Editing a minibinder against a DUF7700 domain-containing protein

A negatively charged glutamate projects from a helix of the target, a DUF7700 domain-containing protein, beside a patch of mostly small or nonpolar residues. A 78-residue minibinder is modelled against this site.

Target sequence: MRENIVSQGKNFQVGGVELHVDNRSLDNDGGPSVRVFGDVDGKSVQLLRFDCFRKNPHYHYDPAGKNDMHLIDETSILDSVSWTIEQLGNNLPDMIRTSGYHDVADNVDQAAIALILSEVETFMLAD

Starting binder sequence: GEEALAERLAREFVEMVREGRGYFSVLDSVAPELSREQIEAFARLAPEDRRALLEAASEEERERRAEEIARRIANPGA

Predicted starting complex, target first:
Amino acid sequence: MRENIVSQGKNFQVGGVELHVDNRSLDNDGGPSVRVFGDVDGKSVQLLRFDCFRKNPHYHYDPAGKNDMHLIDETSILDSVSWTIEQLGNNLPDMIRTSGYHDVADNVDQAAIALILSEVETFMLAD
Amino acid sequence: GEEALAERLAREFVEMVREGRGYFSVLDSVAPELSREQIEAFARLAPEDRRALLEAASEEERERRAEEIARRIANPGA
């Protein structure tokens, strides 16, 4: 009997964005993933995605559009998750602007986001 | 006051390292005592300062760095 064990994703509605945290699998790679969504003219748009993958950790600006991909310069899932949490807490408005969504970036409440990042990190590392 | 808050934060940073907890876990215990501006300063702390806490060569050095960092967060002036 094969059991499909799927890590249920968790959504955090906070600070003017939605953070969707789950685990992703891809061939011989995978790991914790965070997608950042914002409201753009009444539609939910994926602004950023961080894939803290075991072999090729990376992140994407504007994944549904330009899909500008960059490597995370870390060598372990733990360090890639730590780097991602740091970006969400310190650098999120700038990264959203880089994705091209200035109005969303202007409304980010970094204090509100910082307050839940320990929970986000715990969830990412639990799976 | 801000001095007492800085002392509280410094202790929490030392305990964070001792317990192997992530940086933002410190807010779980101290956030009710912080203003919005202080929470923002907490979040914006430079990566090299966060790393300095983790990589301190001695407990004395860790305590000193924790105090310096805590004072900046408690007093987020320009």

All structures and changes in binding here are computed, not measured. Each design is compared with the parent sequence, the best one so far.

Design 1. How does binder alanine 43 to leucine rate for affinity: positive, negative or null? Result: strongly negative, as predicted. Ala43, in helix 3, lightly brushes target Gly89, Asn90 and Ala114. With leucine, the binder has no reliable placement, which suggests too little room for a branched side chain. Alanine stays.

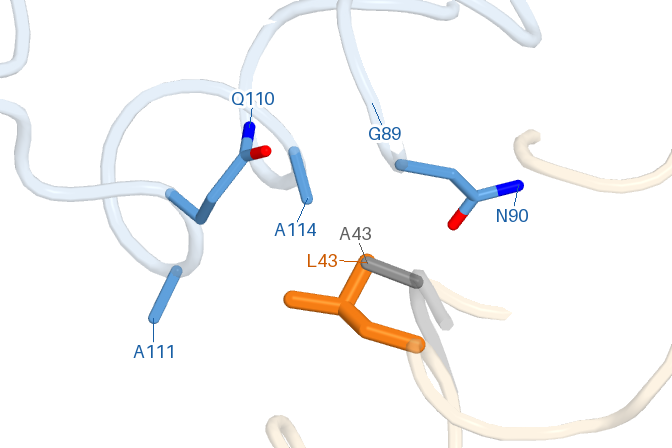
Alanine 43 to leucine, with the old side chain gray, the new one orange, and target residues including Gly89, Asn90 and Ala114 blue. Only one of the repeated predictions is pictured each time, with dashes for its possible hydrogen bonds; the text counts only contacts that most of the models share.

Design 2. Is binder aspartate 28 to alanine affinity-enhancing, affinity-reducing or neutral? Result: predicted to be affinity-reducing. Asp28, in helix 2, hydrogen-bonds to target Ser118. A methyl group cannot accept that bond, which may explain why the variant's position on the target becomes uncertain. The edit is dropped.

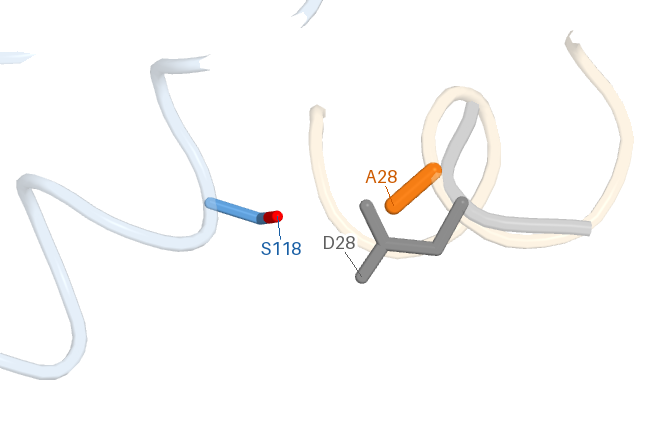
Aspartate 28 to alanine, beside target Ser118.

Design 3. In your opinion, does binder phenylalanine 24 to leucine push affinity up or down? Result: predicted affinity goes far down. From helix 2, Phe24 rests against target Ile85, Gly89, Ala114 and Leu117. The leucine variant finds no convincing fit, probably because a smaller side chain cannot cover this nonpolar patch as the ring does. Phenylalanine stays.

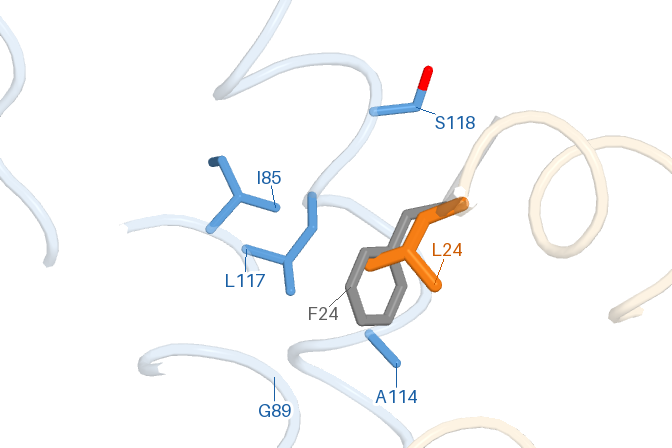
Phenylalanine 24 to leucine, overlaid on the parent pose near target Ile85, Gly89, Ala114 and Leu117.

Design 4. Would binder leucine 27 to methionine compromise the hold on the target? Result: yes, the expected hold is much weaker. Leu27, in helix 2, nestles against target Ala114 and Leu115, whereas methionine leaves the docking unresolved. Both are hydrophobic, so leucine's compact, branched shape may be what matters. The parent sequence stands.

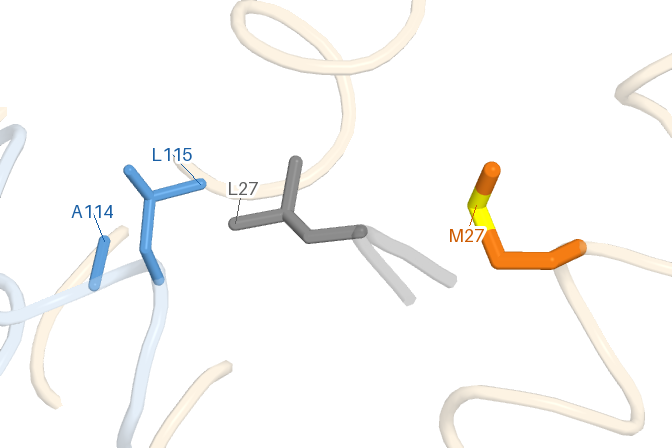
Leucine 27 to methionine, overlaid on the parent pose near target Ala114 and Leu115.

Design 5. Which tag fits binder leucine 45 to alanine: better, worse or tie? Result: better, in predicted binding. Leu45, in helix 3, only grazes target Asn90, and alanine makes no lasting contact. The contacts do not explain the gain, though alanine does suit helices. The edit enters the parent sequence.

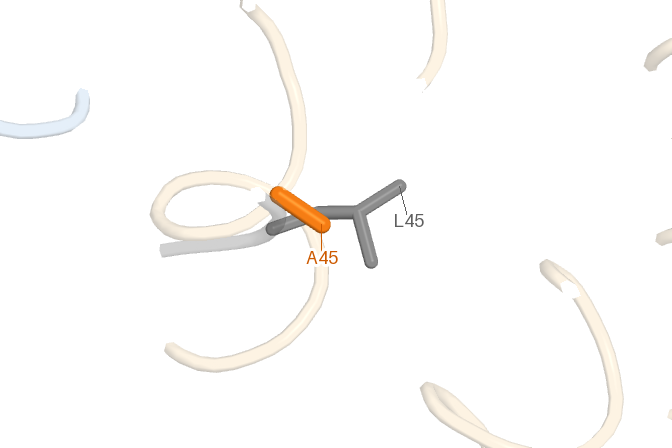
Leucine 45 to alanine, with no target residue near enough to draw.

Design 6. May I ask whether binder arginine 50 to threonine is bad news for binding? Result: yes, the prediction is very bad news. Arg50, in helix 3, lies against target Ser82 and forms a salt bridge with target Glu86. Short, neutral threonine cannot replace that pairing, a plausible reason why no dependable complex emerges. Arginine stays.

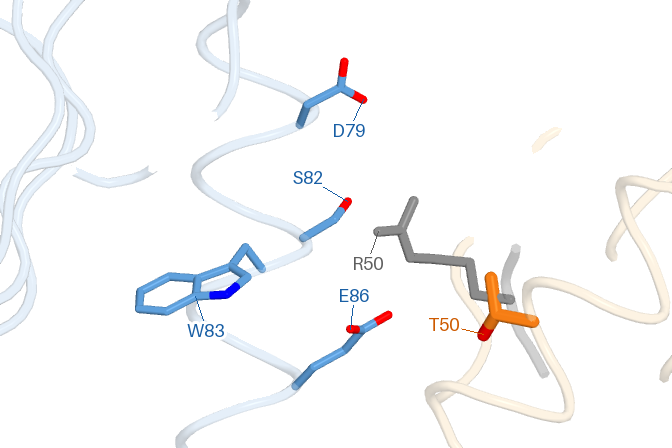
Arginine 50 to threonine, with target Asp79, Ser82, Trp83 and Glu86.

Design 7. Do binder phenylalanine 24 to tyrosine and aspartate 28 to tyrosine together rate as positive, negative or null? Result: strongly negative for computed affinity. In the parent sequence, Phe24 meets target Ile85, Ala114, Leu117 and Ser118, and Asp28 hydrogen-bonds to that serine. The variant cannot be placed with confidence. A buried hydroxyl at 24 or a bulky ring at 28 could be responsible, and neither edit is kept.

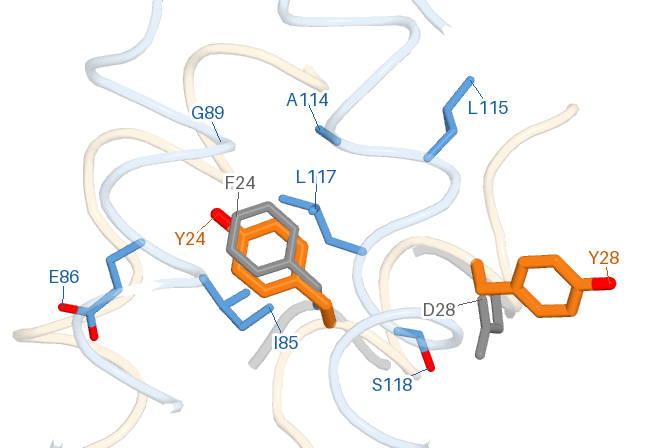
Phenylalanine 24 and aspartate 28 each to tyrosine, near target Ile85, Ala114, Leu117 and Ser118.

Design 8. Would you classify binder glutamate 40 to asparagine as affinity-enhancing, affinity-reducing or neutral? Result: sharply affinity-reducing, as modelled. Glu40, in helix 3, just reaches target Ala111, and the asparagine variant has no clear binding arrangement. So faint a contact explains little, although asparagine's poor helix-forming tendency may contribute. The edit is discarded.

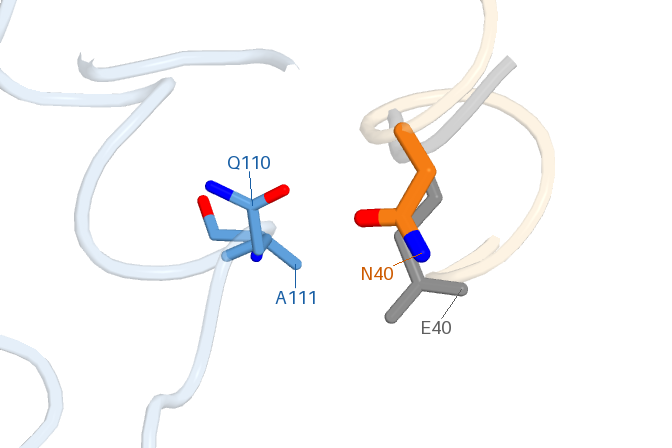
Glutamate 40 to asparagine, overlaid on the parent pose near target Gln110 and Ala111.

Design 9. Which way do you think binder proline 47 to lysine moves affinity? Result: computed affinity falls steeply. Pro47, in helix 3, sits against target Glu86. Lysine makes a backbone hydrogen bond to that residue and a salt bridge with target Glu74. Binder Arg44 also gains packing with target Asn90, and binder Arg50 a salt bridge with target Asp79. These added contacts do not explain the loss; perhaps proline's rigidity helps shape the binder. Proline stays.

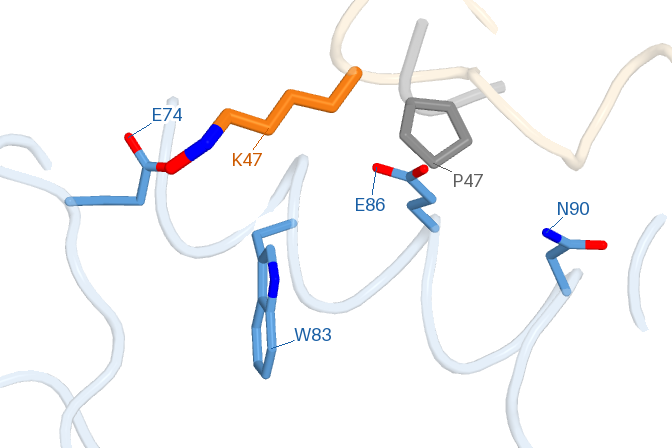
Proline 47 to lysine, with target Glu74, Trp83, Glu86 and Asn90.

Design 10. With Ala45 now present, would binder aspartate 28 to alanine loosen the hold on the target? Result: yes, the modelled hold loosens greatly. The hydrogen bond to target Ser118 gives way to a glancing contact, supporting the inference that this serine needs a polar partner. Aspartate is retained.

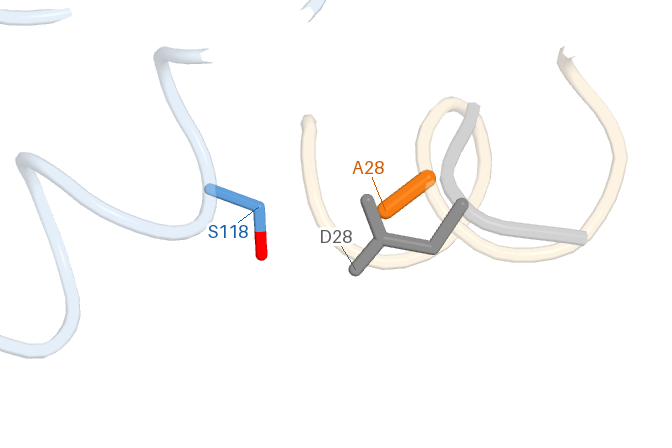
Aspartate 28 to alanine, shown with target Ser118.

Design 11. Is binder alanine 43 to histidine better, worse or a tie? Result: far worse, in expected binding. Alanine's light contact with target Gly89, Asn90 and Ala114 is replaced by an uncertain placement. As with leucine, crowding is the likely cause: a residue that touches little may still occupy a tight space. The parent sequence stands.

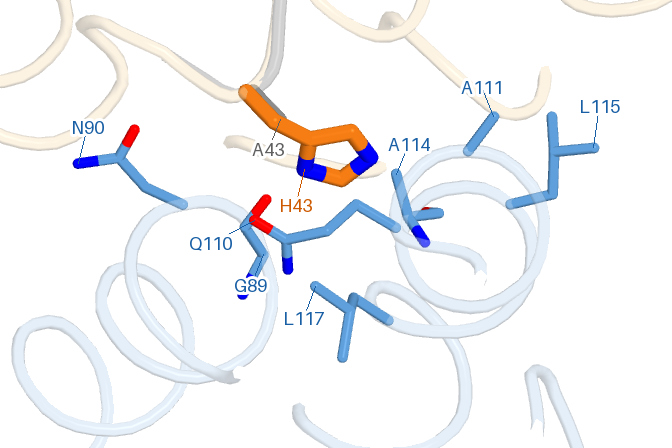
Alanine 43 to histidine, overlaid on the parent pose near target Gly89, Asn90 and Ala114.

Design 12. If you don't mind the question, is binder glutamate 48 to arginine bad news for binding? Result: no, the prediction is good news. Neither side chain at this helix 3 position keeps in contact with the target, so contacts offer no explanation. The charge reversal might suit the acidic target at longer range. Arg48 is carried forward.

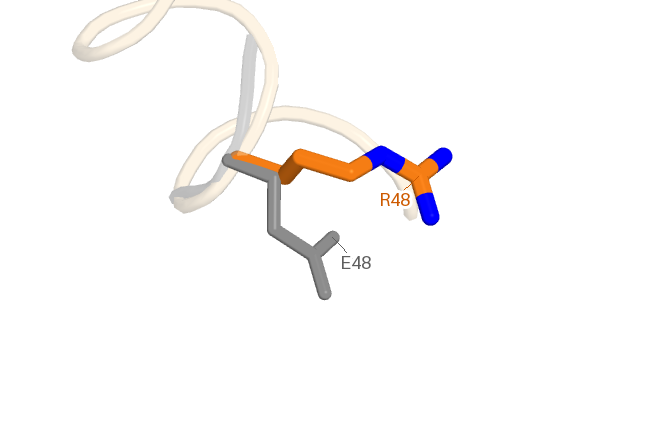
Glutamate 48 to arginine, with no target residue close enough to show.

Design 13. How do binder tyrosine 23 to phenylalanine and glutamate 40 to leucine rate together: positive, negative or null? Result: positive for predicted affinity. In helix 2, Tyr23 skims target Glu121, while phenylalanine has no steady partner. Where Glu40 scarcely reaches target Ala111, leucine settles against both it and target Gln110. Trading a charge for nonpolar packing plausibly helps, but neither edit is tested alone. Both join the parent sequence.

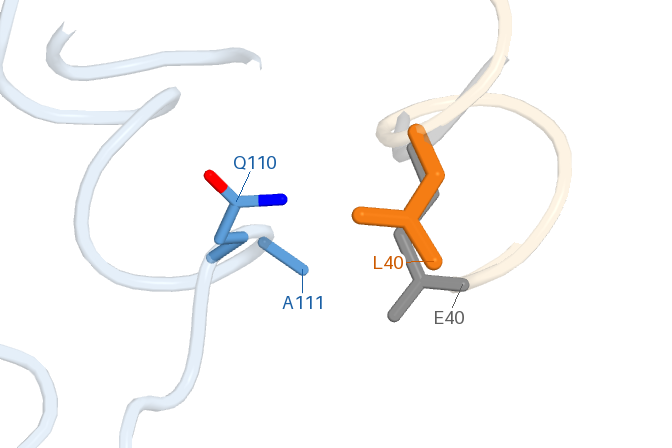
Glutamate 40 to leucine, with target Gln110 and Ala111.

Design 14. In this parent sequence, is binder phenylalanine 24 to leucine affinity-enhancing, affinity-reducing or neutral? Result: predicted to be strongly affinity-reducing. The ring lies against target Ile85, Ala114, Leu117 and Ser118, and leucine again yields no trustworthy fit. Gains elsewhere apparently cannot make up for the lost aromatic surface. Phenylalanine stays.

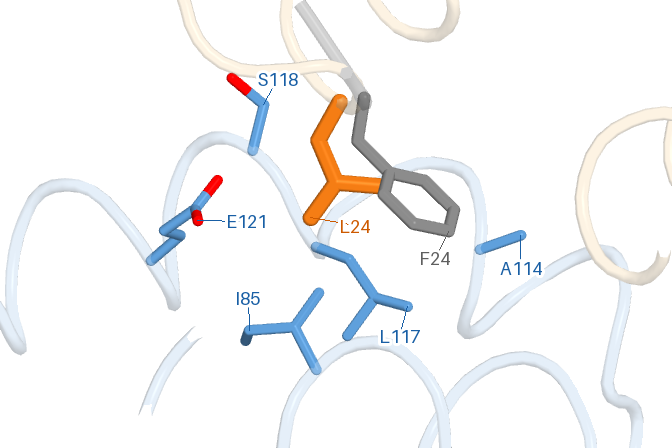
Phenylalanine 24 to leucine, overlaid on the parent pose near target Ile85, Ala114, Leu117 and Ser118.

Design 15. Would you say binder leucine 27 to histidine sends affinity up or down? Result: expected affinity drops a long way. Leucine covers target Ala114 and Leu115, while histidine leaves the binder's position in doubt. A flat, polar ring probably matches these hydrocarbon side chains poorly, and methionine's result suggests that shape also counts. Leucine is kept.

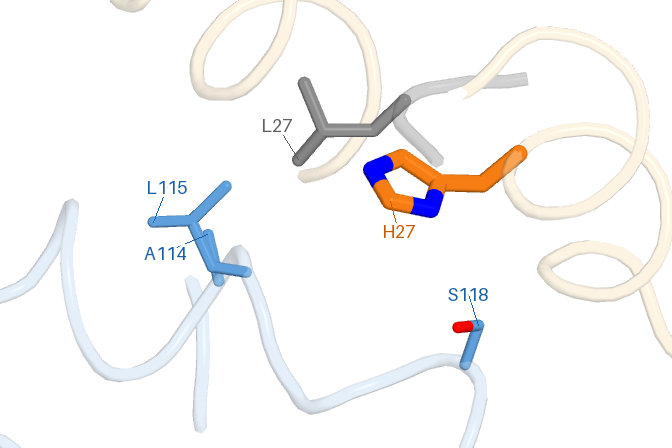
Leucine 27 to histidine, with target Ala114, Leu115 and Ser118.

Design 16. Would binder leucine 40 to methionine plus arginine 44 to lysine compromise the hold on the target? Result: yes, severely, according to the prediction. Both helix 3 positions keep their contacts, 40 against target Gln110 and Ala111, and 44 faintly with target Asn90. However, binder Leu27 loses its packing against target Leu115. A small shift across the interface may be responsible, though it cannot be assigned to either edit. Both are dropped.

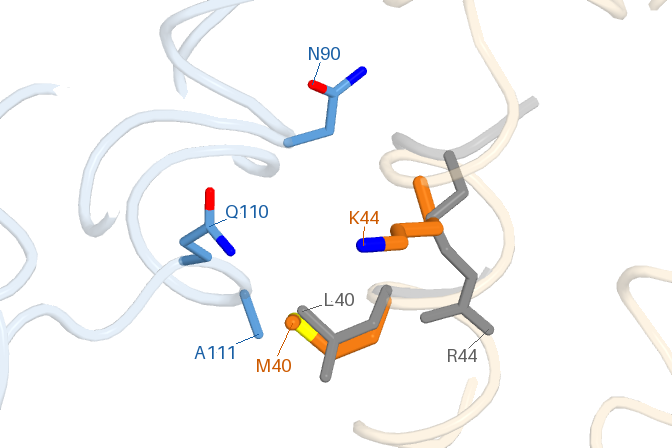
Leucine 40 to methionine and arginine 44 to lysine, with target Asn90, Gln110 and Ala111.

Design 17. How would you tag binder phenylalanine 24 to tyrosine with serine 25 to glutamine: better, worse or tie? Result: far worse, in computed binding. Tyrosine keeps the ring's contacts with target Ile85, Ala114, Leu117 and Ser118, and glutamine, like serine, only brushes Ser118. Yet binder Asp28 loses its hydrogen bond to target Ser118, and binder Arg50 its salt bridge with target Glu86. Extra bulk from either edit may nudge these pairs apart. Neither is kept.

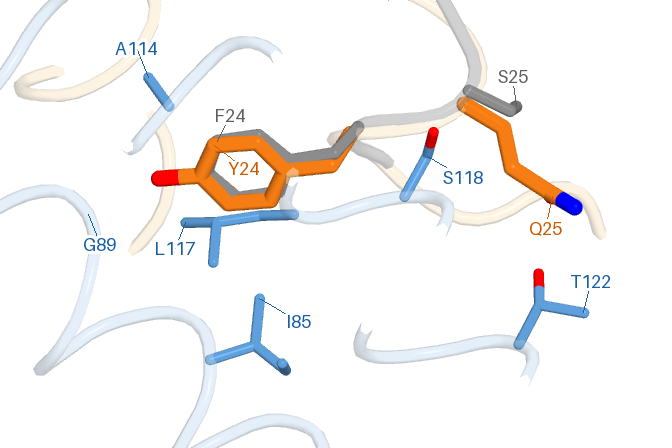
Phenylalanine 24 to tyrosine and serine 25 to glutamine, near target Ile85, Ala114, Leu117 and Ser118.

Design 18. May I ask whether binder alanine 43 to leucine is bad news in the current parent sequence? Result: yes, very bad news for predicted binding. Alanine still sits lightly by target Gly89, Asn90 and Ala114, and leucine again gives no credible docking. The space seems to remain too narrow, and alanine stays.

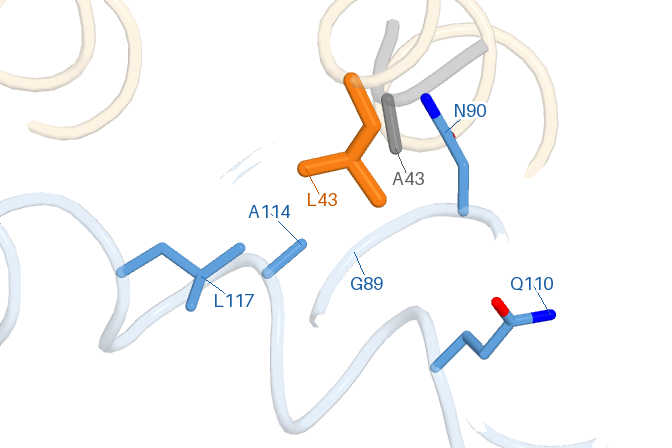
Alanine 43 to leucine, near target Gly89, Asn90 and Ala114.

The best overall is design 13, predicted to bind far better than the starting binder. It carries tyrosine 23 to phenylalanine, glutamate 40 to leucine, leucine 45 to alanine and glutamate 48 to arginine.

Final binder sequence: GEEALAERLAREFVEMVREGRGFFSVLDSVAPELSREQILAFARAAPRDRRALLEAASEEERERRAEEIARRIANPGA

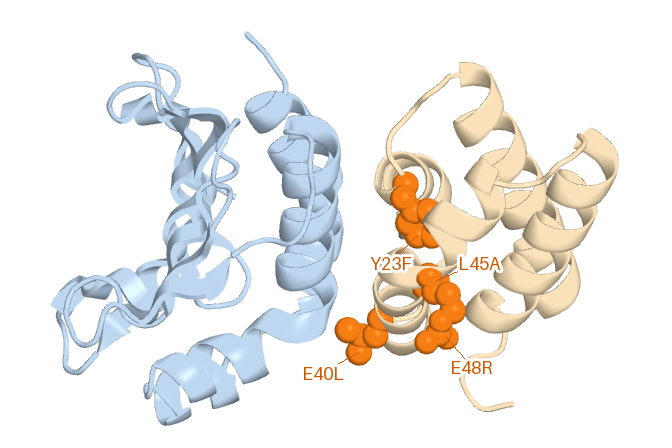
The final complex, with the target pale blue, the binder pale orange and the side chains that differ from the start as orange spheres.

For this target, the predictions favor a closely fitted nonpolar center. Binder Phe24 supplies an aromatic ring for target Ile85, Ala114 and Leu117, binder Leu27 a branched side chain for target Ala114 and Leu115, and binder Ala43 a small one where space appears scarce. Binder Leu40, favored together with Phe23, extends the packing to target Gln110 and Ala111.

Around that center, they favor a hydrogen-bond acceptor at binder Asp28 for target Ser118, and rigid Pro47 and long, positive Arg50 facing target Glu86. Binder Arg36 pairs with target Asp109, and binder Ile39 meets target Ala111 and Leu115, though neither is tested by an edit. Away from direct contact, binder Ala45 and Arg48 are preferred.

The predictions argue against enlarging binder position 43, removing the polar partners at 28 and 50, or placing asparagine at 40 or lysine at 47. Even mild-looking swaps in the center, such as leucine at 24 or methionine at 27, are expected to cost a great deal of affinity.